# Side-chain requirements for a nanobody against a Pseudomonas AAA+ protein

The target is an AAA+ ATPase domain-containing protein from Pseudomonas.

Target sequence: MTTKPQYTLETRVGECHEHGRFADNLVQLFGADPVWFGCPRCHFDARYSTDFDLRSKAVHLHRDRKLNEYLLDSGIPDRFMGCTFGNWEASMPDQVRAHAACEGFVAAFDENYAVGRSVMLLGTVGTGKTHLATAVLQRAIREHGHSGLRGLYATAGSIIRDVKATFGNRGRTEADVYADLIRPDLLVIDEVGVQHGTDFERQVLFEVINGRYEKIRPTLVVSNLGVTELRQCLGDRAVDRLRDKGGLVVLFRWASARGAA

Starting nanobody, numbered sequentially along the chain: QLQLVESGGGLVQPGGSLRLSCEASGFISRIIRIGWYRQAPGKQRELVAFISNNGGPHYADSVKGRFTISRDNAKNTVYLQMNSLRPEDTAIYYCAALEYIPGGLPNYWGKGTPVTVSS

The two are predicted to dock like this:
Amino acid sequence: MTTKPQYTLETRVGECHEHGRFADNLVQLFGADPVWFGCPRCHFDARYSTDFDLRSKAVHLHRDRKLNEYLLDSGIPDRFMGCTFGNWEASMPDQVRAHAACEGFVAAFDENYAVGRSVMLLGTVGTGKTHLATAVLQRAIREHGHSGLRGLYATAGSIIRDVKATFGNRGRTEADVYADLIRPDLLVIDEVGVQHGTDFERQVLFEVINGRYEKIRPTLVVSNLGVTELRQCLGDRAVDRLRDKGGLVVLFRWASARGAA
Amino acid sequence: QLQLVESGGGLVQPGGSLRLSCEASGFISRIIRIGWYRQAPGKQRELVAFISNNGGPHYADSVKGRFTISRDNAKNTVYLQMNSLRPEDTAIYYCAALEYIPGGLPNYWGKGTPVTVSS
């Protein structure tokens, strides 16, 4: 895929101490502040590398600013905004495996998105599941946000509370809540299983998971439960939806990093 | 199916160097991780280093600064340069790869190559 074109907003006569007069262009990349390009001959000299690098940084900083706005709209809590694949420690084979599964999912996101392939991150507390889940979501947004990808992070508890808040509400319906959870191209549902599975809670989470399944949209589920307990919490139908088309179960079964201190 | 063949192990004195090679053959699409693990007698298998398609190298703390992992994509080969070797580096070294596929993350292991560091 080609990059989108630069826009020349204005032209002026510039003067370079080494190359004389030149046509200088005020250029704008998508959403970035406009910058004067500078002498084209200096871009080819060894000495231009610093000036070129500064202009390249300005374009990247503007793109990062726009994508950071998309990240803030994703609902990722501030404490997880610094979570990356690079700062998740993988020292044991099972940790390398979990890291690779999550990075592989986002690296092949176009293929996974095409069939609505989902992922479940399952295992005990303090094993780094939320870190990797938010790293997946952030990378998906950074790599695909310019193409329209929108991601959302929510906890199972917050989803249930949002549905309950529509009871007797004058402006927002239950259908509005479900639409907001089904519309994102990637949804992370964290803390599944904390709410201990009333019939109502199970039905709410099933409506989200099934609605996304019907729209062929991937869901990433994070839970401190094992697979058997998750099936009891969500119901077999929800888990079967998450496993469809090769949905991956990633197991986080090692000693808590918090306890190691 | 994917096959991993290690070579380059042997006996070396403390402070010496060895270069391990791992040649990958067969169906190698979608390898997301490839690297080295080691197992000393009576110990669990532990990570030494791996390299990913997009993340570059990662090293266990015990080998940082002494070992370097690299990849030659034209030869489908991964190398582990081991410098400043110590007796505690004595182990069987295994090449391992993880493949990302729909519904799975299959793991492939070589047969291992022994490394002995002693006087």

All structures and outcomes described here are computed predictions, and none has been tested by experiment.

## CDR3 and the target's helical face

The first mutant combines Y100R and L105I in CDR3, and against the target the pair makes for a far worse predicted binder. In the starting design, binder Tyr100 rests on target Gly104 and Phe105 and hydrogen-bonds to Asn112, while binder Leu105 lies against target Arg97 and Ala101. The mutant cannot be placed reliably on the target. Exchanging an aromatic ring for a charge and moving a branch nearer the backbone could each disturb packing, and their effects are not separated here. The starting design remains the current lead.

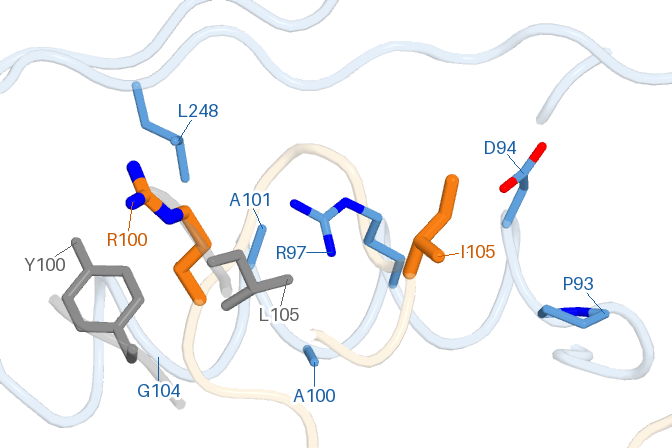
Y100R and L105I laid onto the earlier pose near target Arg97, Ala101 and Gly104, with old side chains gray, new ones orange and target residues blue. The close-ups each come from a single predicted structure, whose polar contacts are dashed; the text follows the consensus of the predictions, so the two can differ.

Put simply, the next substitution, N107E, is predicted to make this binder stick far more tightly. Binder Asn107, also in CDR3, only grazes target Arg97, whereas glutamate forms a salt bridge with it. The longer reach and negative charge probably explain the gain. Packing also extends elsewhere, with binder Tyr100 reaching target Leu248 and binder Leu105 reaching target Ala100. This mutant becomes the current lead.

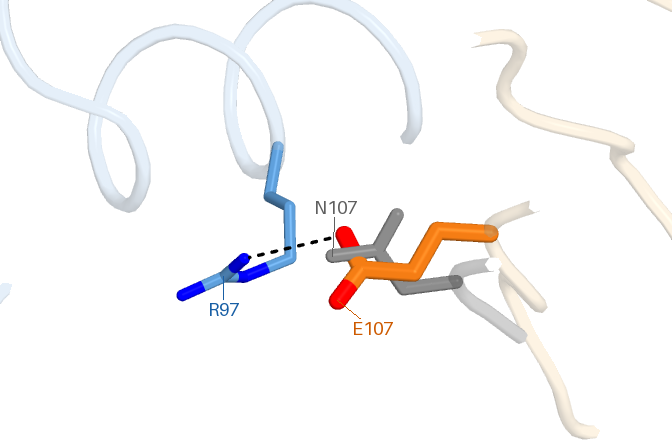
N107E beside target Arg97.

Y100Q greatly weakens predicted binding. In the current lead, the tyrosine spans target Gly104, Phe105, Ala108 and Leu248 and hydrogen-bonds to Asn112; with glutamine, no dependable bound arrangement emerges. Glutamine can still form hydrogen bonds, so the missing property is probably the broad ring, which suits the flat surface left by a helical glycine. Tyrosine is retained.

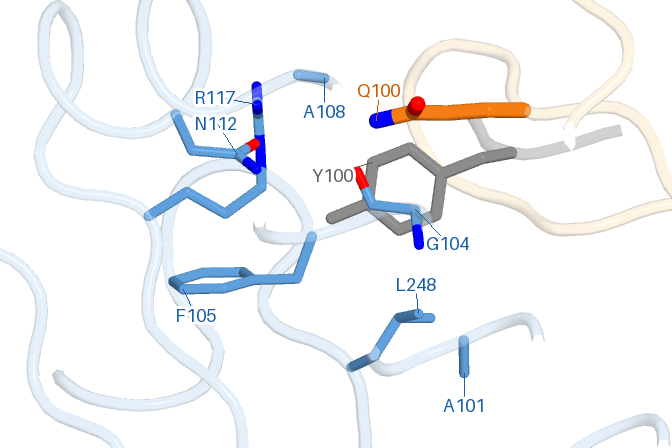
Y100Q laid onto the earlier pose among target Gly104, Phe105, Ala108, Asn112 and Leu248.

## Contacts across the CDR loops

Consider I32V in CDR1 with N54D in CDR2, which together tend to leave modelled binding alone. Binder Ile32 touches target Glu103 and Gly104, and the smaller valine touches Ala100 and Gly104. Binder Asn54 has only marginal contacts, whereas aspartate gains a salt bridge to target Arg139 and a backbone hydrogen bond to target Glu103. It also brings its negative charge close to that glutamate, and binder Leu47 loses contact with target Val96. Gains and costs may cancel, and neither substitution is kept.

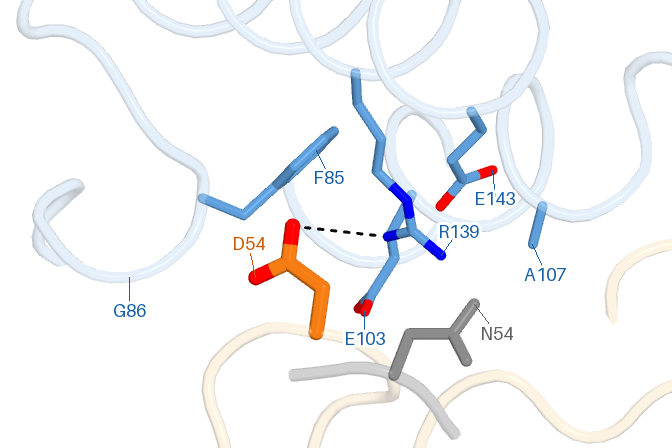
N54D near target Glu103, Ala107 and Arg139.

Against the target, L105M makes for a worse binder in the prediction. Binder Leu105 fits against target Arg97, Ala100 and Ala101. Methionine keeps the alanine contacts and makes a backbone hydrogen bond to Arg97, but neither it nor binder Leu98 now packs against that arginine. Branched leucine probably fills this space better than a flexible, unbranched chain, and it stays.

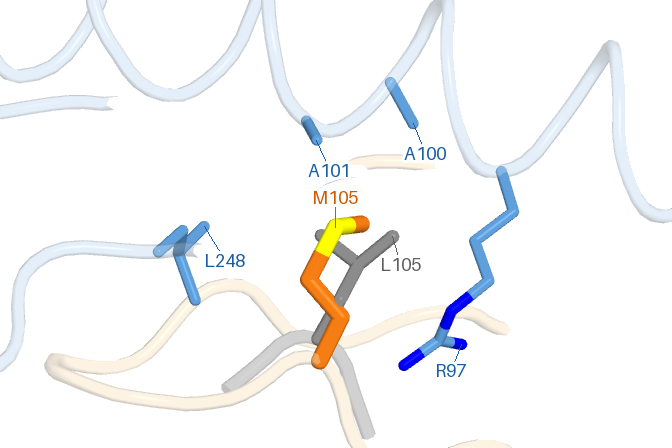
L105M beside target Arg97, Ala100 and Ala101.

Put simply, L105M with E107M is expected to make the binder stick far less tightly. Leucine's packing and glutamate's salt bridge both involve target Arg97, and without these residues the binder finds no credible placement. The drop exceeds that of L105M alone, which supports the inference that the charge at binder position 107 matters. The current lead is unchanged.

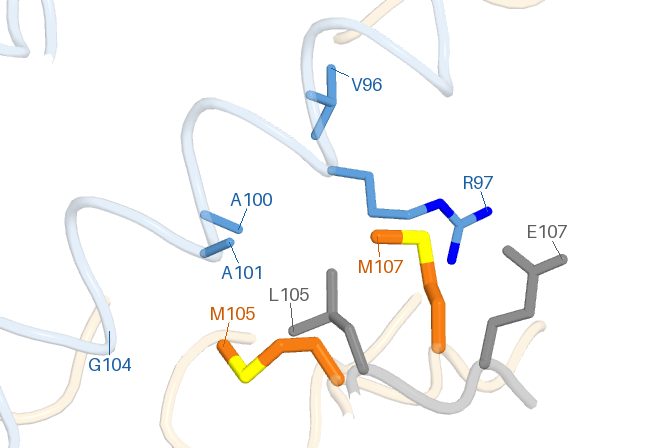
L105M and E107M near target Val96, Arg97, Ala100 and Ala101.

Y100L with P102D sharply weakens computed binding. The pair removes the tyrosine's ring and hydroxyl along with binder Pro102, which leans on Arg117 in a target loop. Leucine is hydrophobic and aspartate could in principle pair with arginine, yet the complex is too uncertain for contacts to be read. Loss of the ring, of proline's rigidity, or of both may be responsible, and the mutant is set aside.

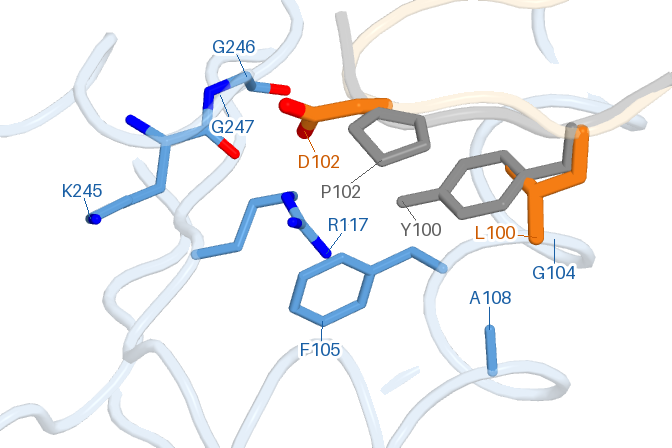
Y100L and P102D laid onto the earlier pose near target Phe105, Ala108 and Arg117.

Consider the binder substitutions I32F and G104F, which leave predicted binding about where it was. Binder Phe32 adds target Ala100 to isoleucine's contacts, while CDR3 position 104 merely brushes target Leu248 as either glycine or phenylalanine. The pose shifts, bringing binder Arg45 and Trp109 onto target Pro93. In exchange, CDR3 loses packing against target Leu248 and Ala100, as well as the backbone hydrogen bond from binder Gly103 to target Gly246. The added bulk seems to redistribute contact without benefit, and the current lead stands.

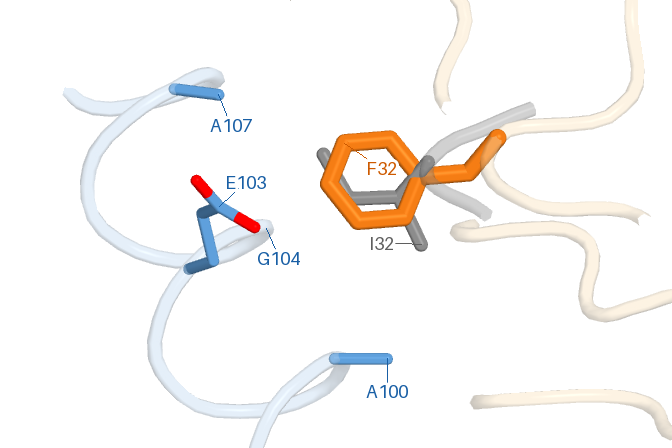
I32F against target Ala100, Glu103 and Gly104.

## Around target His99, Glu103 and Gly104

Against the target, R33A in CDR1 with N53K in CDR2 makes for a better predicted binder. Binder Arg33 lies on target His99 and Ala100, hydrogen-bonds to the histidine and forms a salt bridge with Glu103; alanine retains only a faint touch on Ala100. Binder Asn53 has no stable partner, and lysine just reaches target Glu103. These contacts do not explain the improvement, although they show that the arginine's salt bridge is dispensable in this combination. Both substitutions enter the current lead.

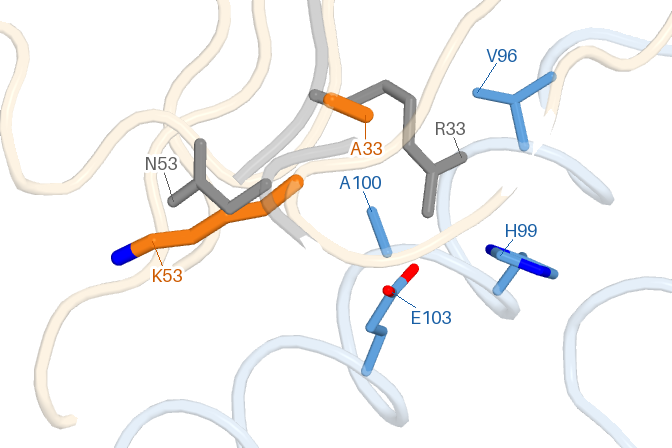
R33A and N53K near target His99, Ala100 and Glu103.

Put simply, Y100K makes the modelled binder stick far less tightly. The tyrosine's packing around target Gly104 and its hydrogen bond to Asn112 give way to a complex with no trustworthy geometry. As with glutamine, a flexible chain with a polar tip appears unable to replace the ring on this largely nonpolar patch. Tyrosine again stays.

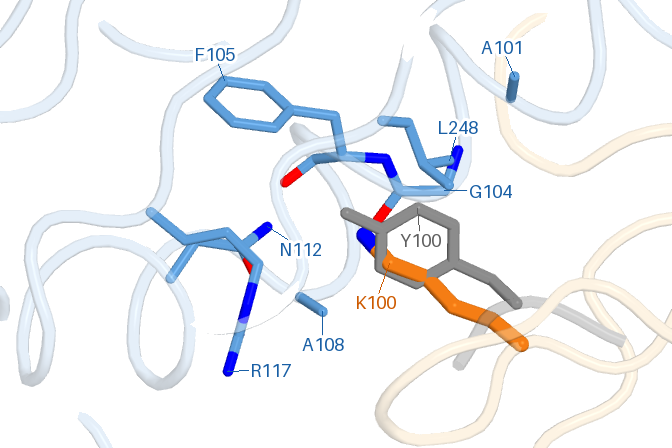
Y100K laid onto the earlier pose among target Gly104, Phe105, Ala108 and Asn112.

N54E with G56T, both in CDR2, improves predicted binding. Binder Gly56 makes no lasting contact, whereas threonine settles against target Gly86 and His99. At binder position 54, glutamate trades a backbone hydrogen bond to target Glu103 for packing against it, despite their like charges. Binder Phe50 and Leu98 lose contact with target Ala90 and Ala100, respectively. The threonine's new packing is a plausible source of the gain, but neither substitution is tested alone. Both are carried forward.

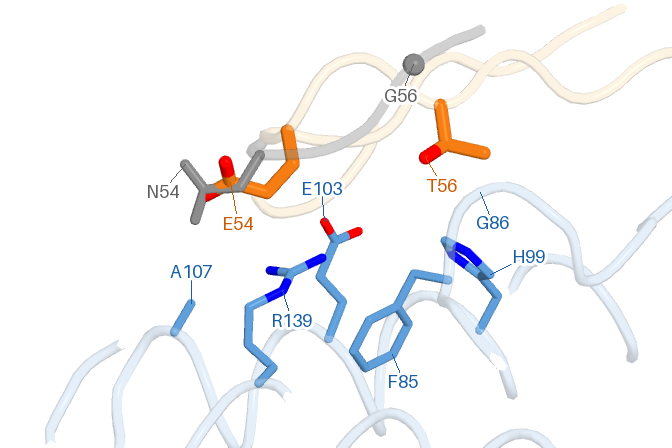
N54E and G56T near target Gly86, His99 and Glu103.

Consider H58E, which is computed to worsen binding severely. In CDR2, binder His58 nestles against target Ala90, Val96 and His99 and hydrogen-bonds to the last; the glutamate mutant has no convincing docked position. A carboxylate is costly to bury and probably cannot reproduce the ring's mix of packing and hydrogen bonding. Histidine is retained.

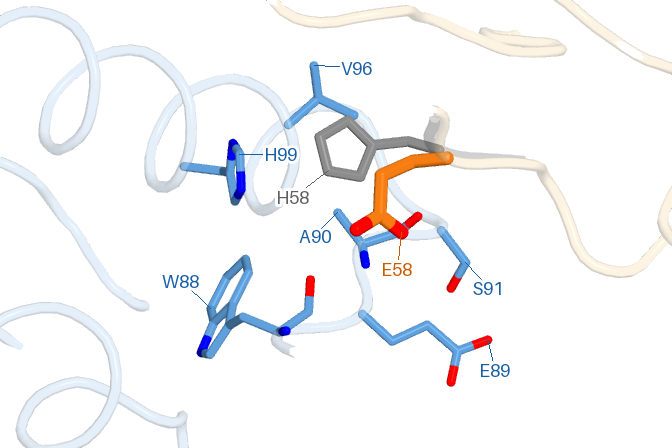
H58E laid onto the earlier pose near target Ala90, Val96 and His99.

Against the target, I32H with Y59L makes for a poorer modelled binder. Binder Ile32 now covers target Ala100, Glu103 and Gly104, and histidine loses the Glu103 contact. Binder Tyr59 in CDR2 skims target Ala90 and Ser91, and leucine skims only Ala90. Binder Thr56 also leaves target His99, although binder Leu98 gains target Val96 and Ala100. Since valine and phenylalanine are tolerated at binder position 32 in other pairs, histidine's polarity may be at fault, but Y59L could contribute. Neither is kept.

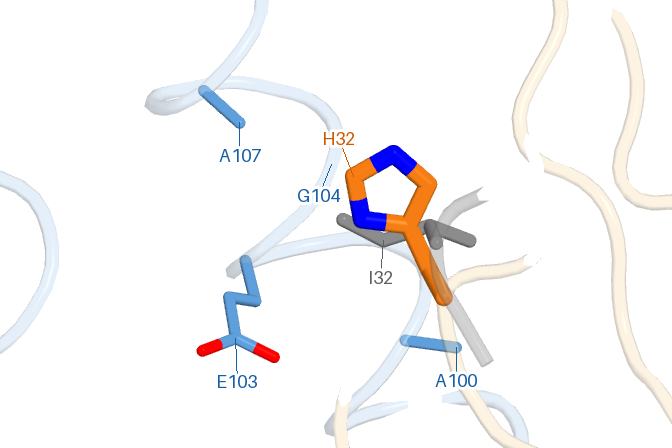
I32H beside target Ala100, Glu103 and Gly104.

Put simply, S52P with T56Q is predicted to loosen the binder's hold greatly. Binder Ser52 hydrogen-bonds to target Glu103, while proline, which has no hydroxyl, rests on target His99 instead. Glutamine gives up threonine's packing and scarcely reaches target Gly86. Binder His58 also loses its packing on target His99, and binder Glu54 exchanges packing on target Glu103 for a backbone hydrogen bond. The fit of CDR2 seems disturbed beyond what new contacts from binder Leu98 can offset, and the current lead stands.

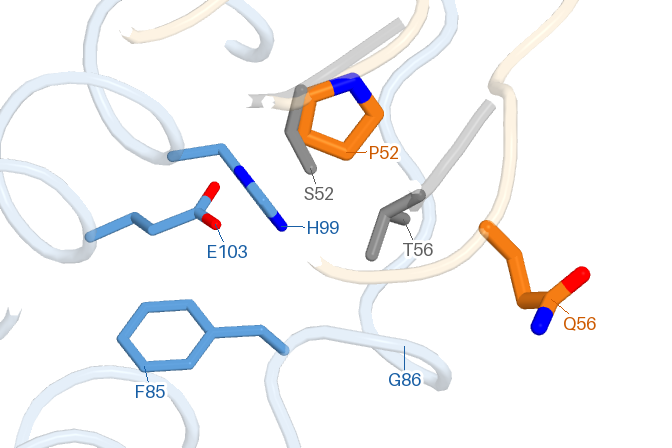
S52P and T56Q near target Gly86, His99 and Glu103.

E54Y with G103Q has essentially no effect on predicted binding. Binder Tyr54 removes the like-charge pairing and spreads over target Glu103, Ala107 and Arg139. In CDR3, however, glutamine loses glycine's backbone hydrogen bond to target Gly246 and only grazes target Leu248, which binder Tyr100 no longer packs against. A gain in one loop may balance a loss in the other, and the pair is not adopted.

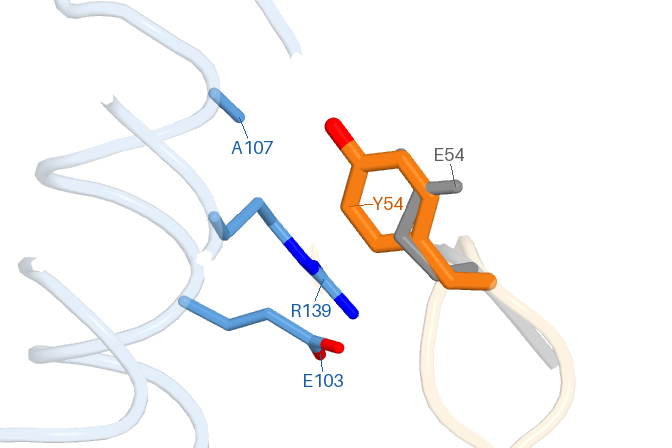
E54Y against target Glu103, Ala107 and Arg139.

## The interface as a whole

The best design of the series carries R33A, N53K, N54E, G56T and N107E. Its interface is modelled with confidence, and it is predicted to bind far better than the starting nanobody.

Final sequence: QLQLVESGGGLVQPGGSLRLSCEASGFISRIIAIGWYRQAPGKQRELVAFISKEGTPHYADSVKGRFTISRDNAKNTVYLQMNSLRPEDTAIYYCAALEYIPGGLPEYWGKGTPVTVSS

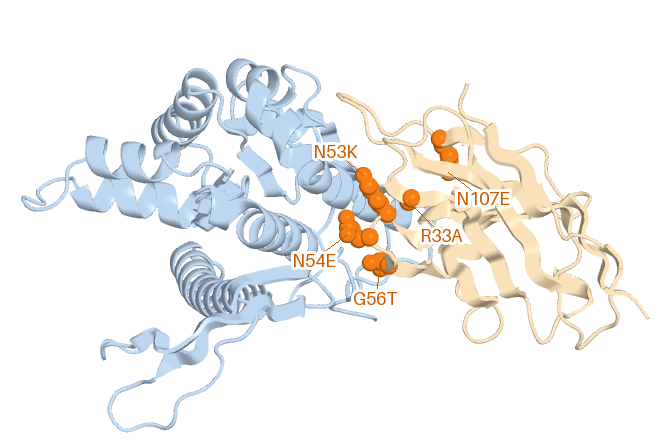
The whole final complex, with the target pale blue, the binder pale orange and side chains that differ from the start as orange spheres.

The predictions favor a CDR3 with tyrosine at position 100 over target Gly104 and Phe105, leucine at 105 against target Arg97, Ala100 and Ala101, and glutamate at 107 to pair with that arginine. In CDR2 they favor histidine at 58 beside target His99 and, on the weaker evidence of paired substitutions, small hydroxyl-bearing residues at 52 and 56. Binder position 32 appears to suit nonpolar side chains of varied size, position 54 accepts several chemistries, and alanine at 33 is favored together with lysine at 53.

The predictions argue against flexible polar or charged replacements for binder Tyr100, methionine at 105, loss of the charge at 107, glutamate at 58, and proline at 52 combined with glutamine at 56.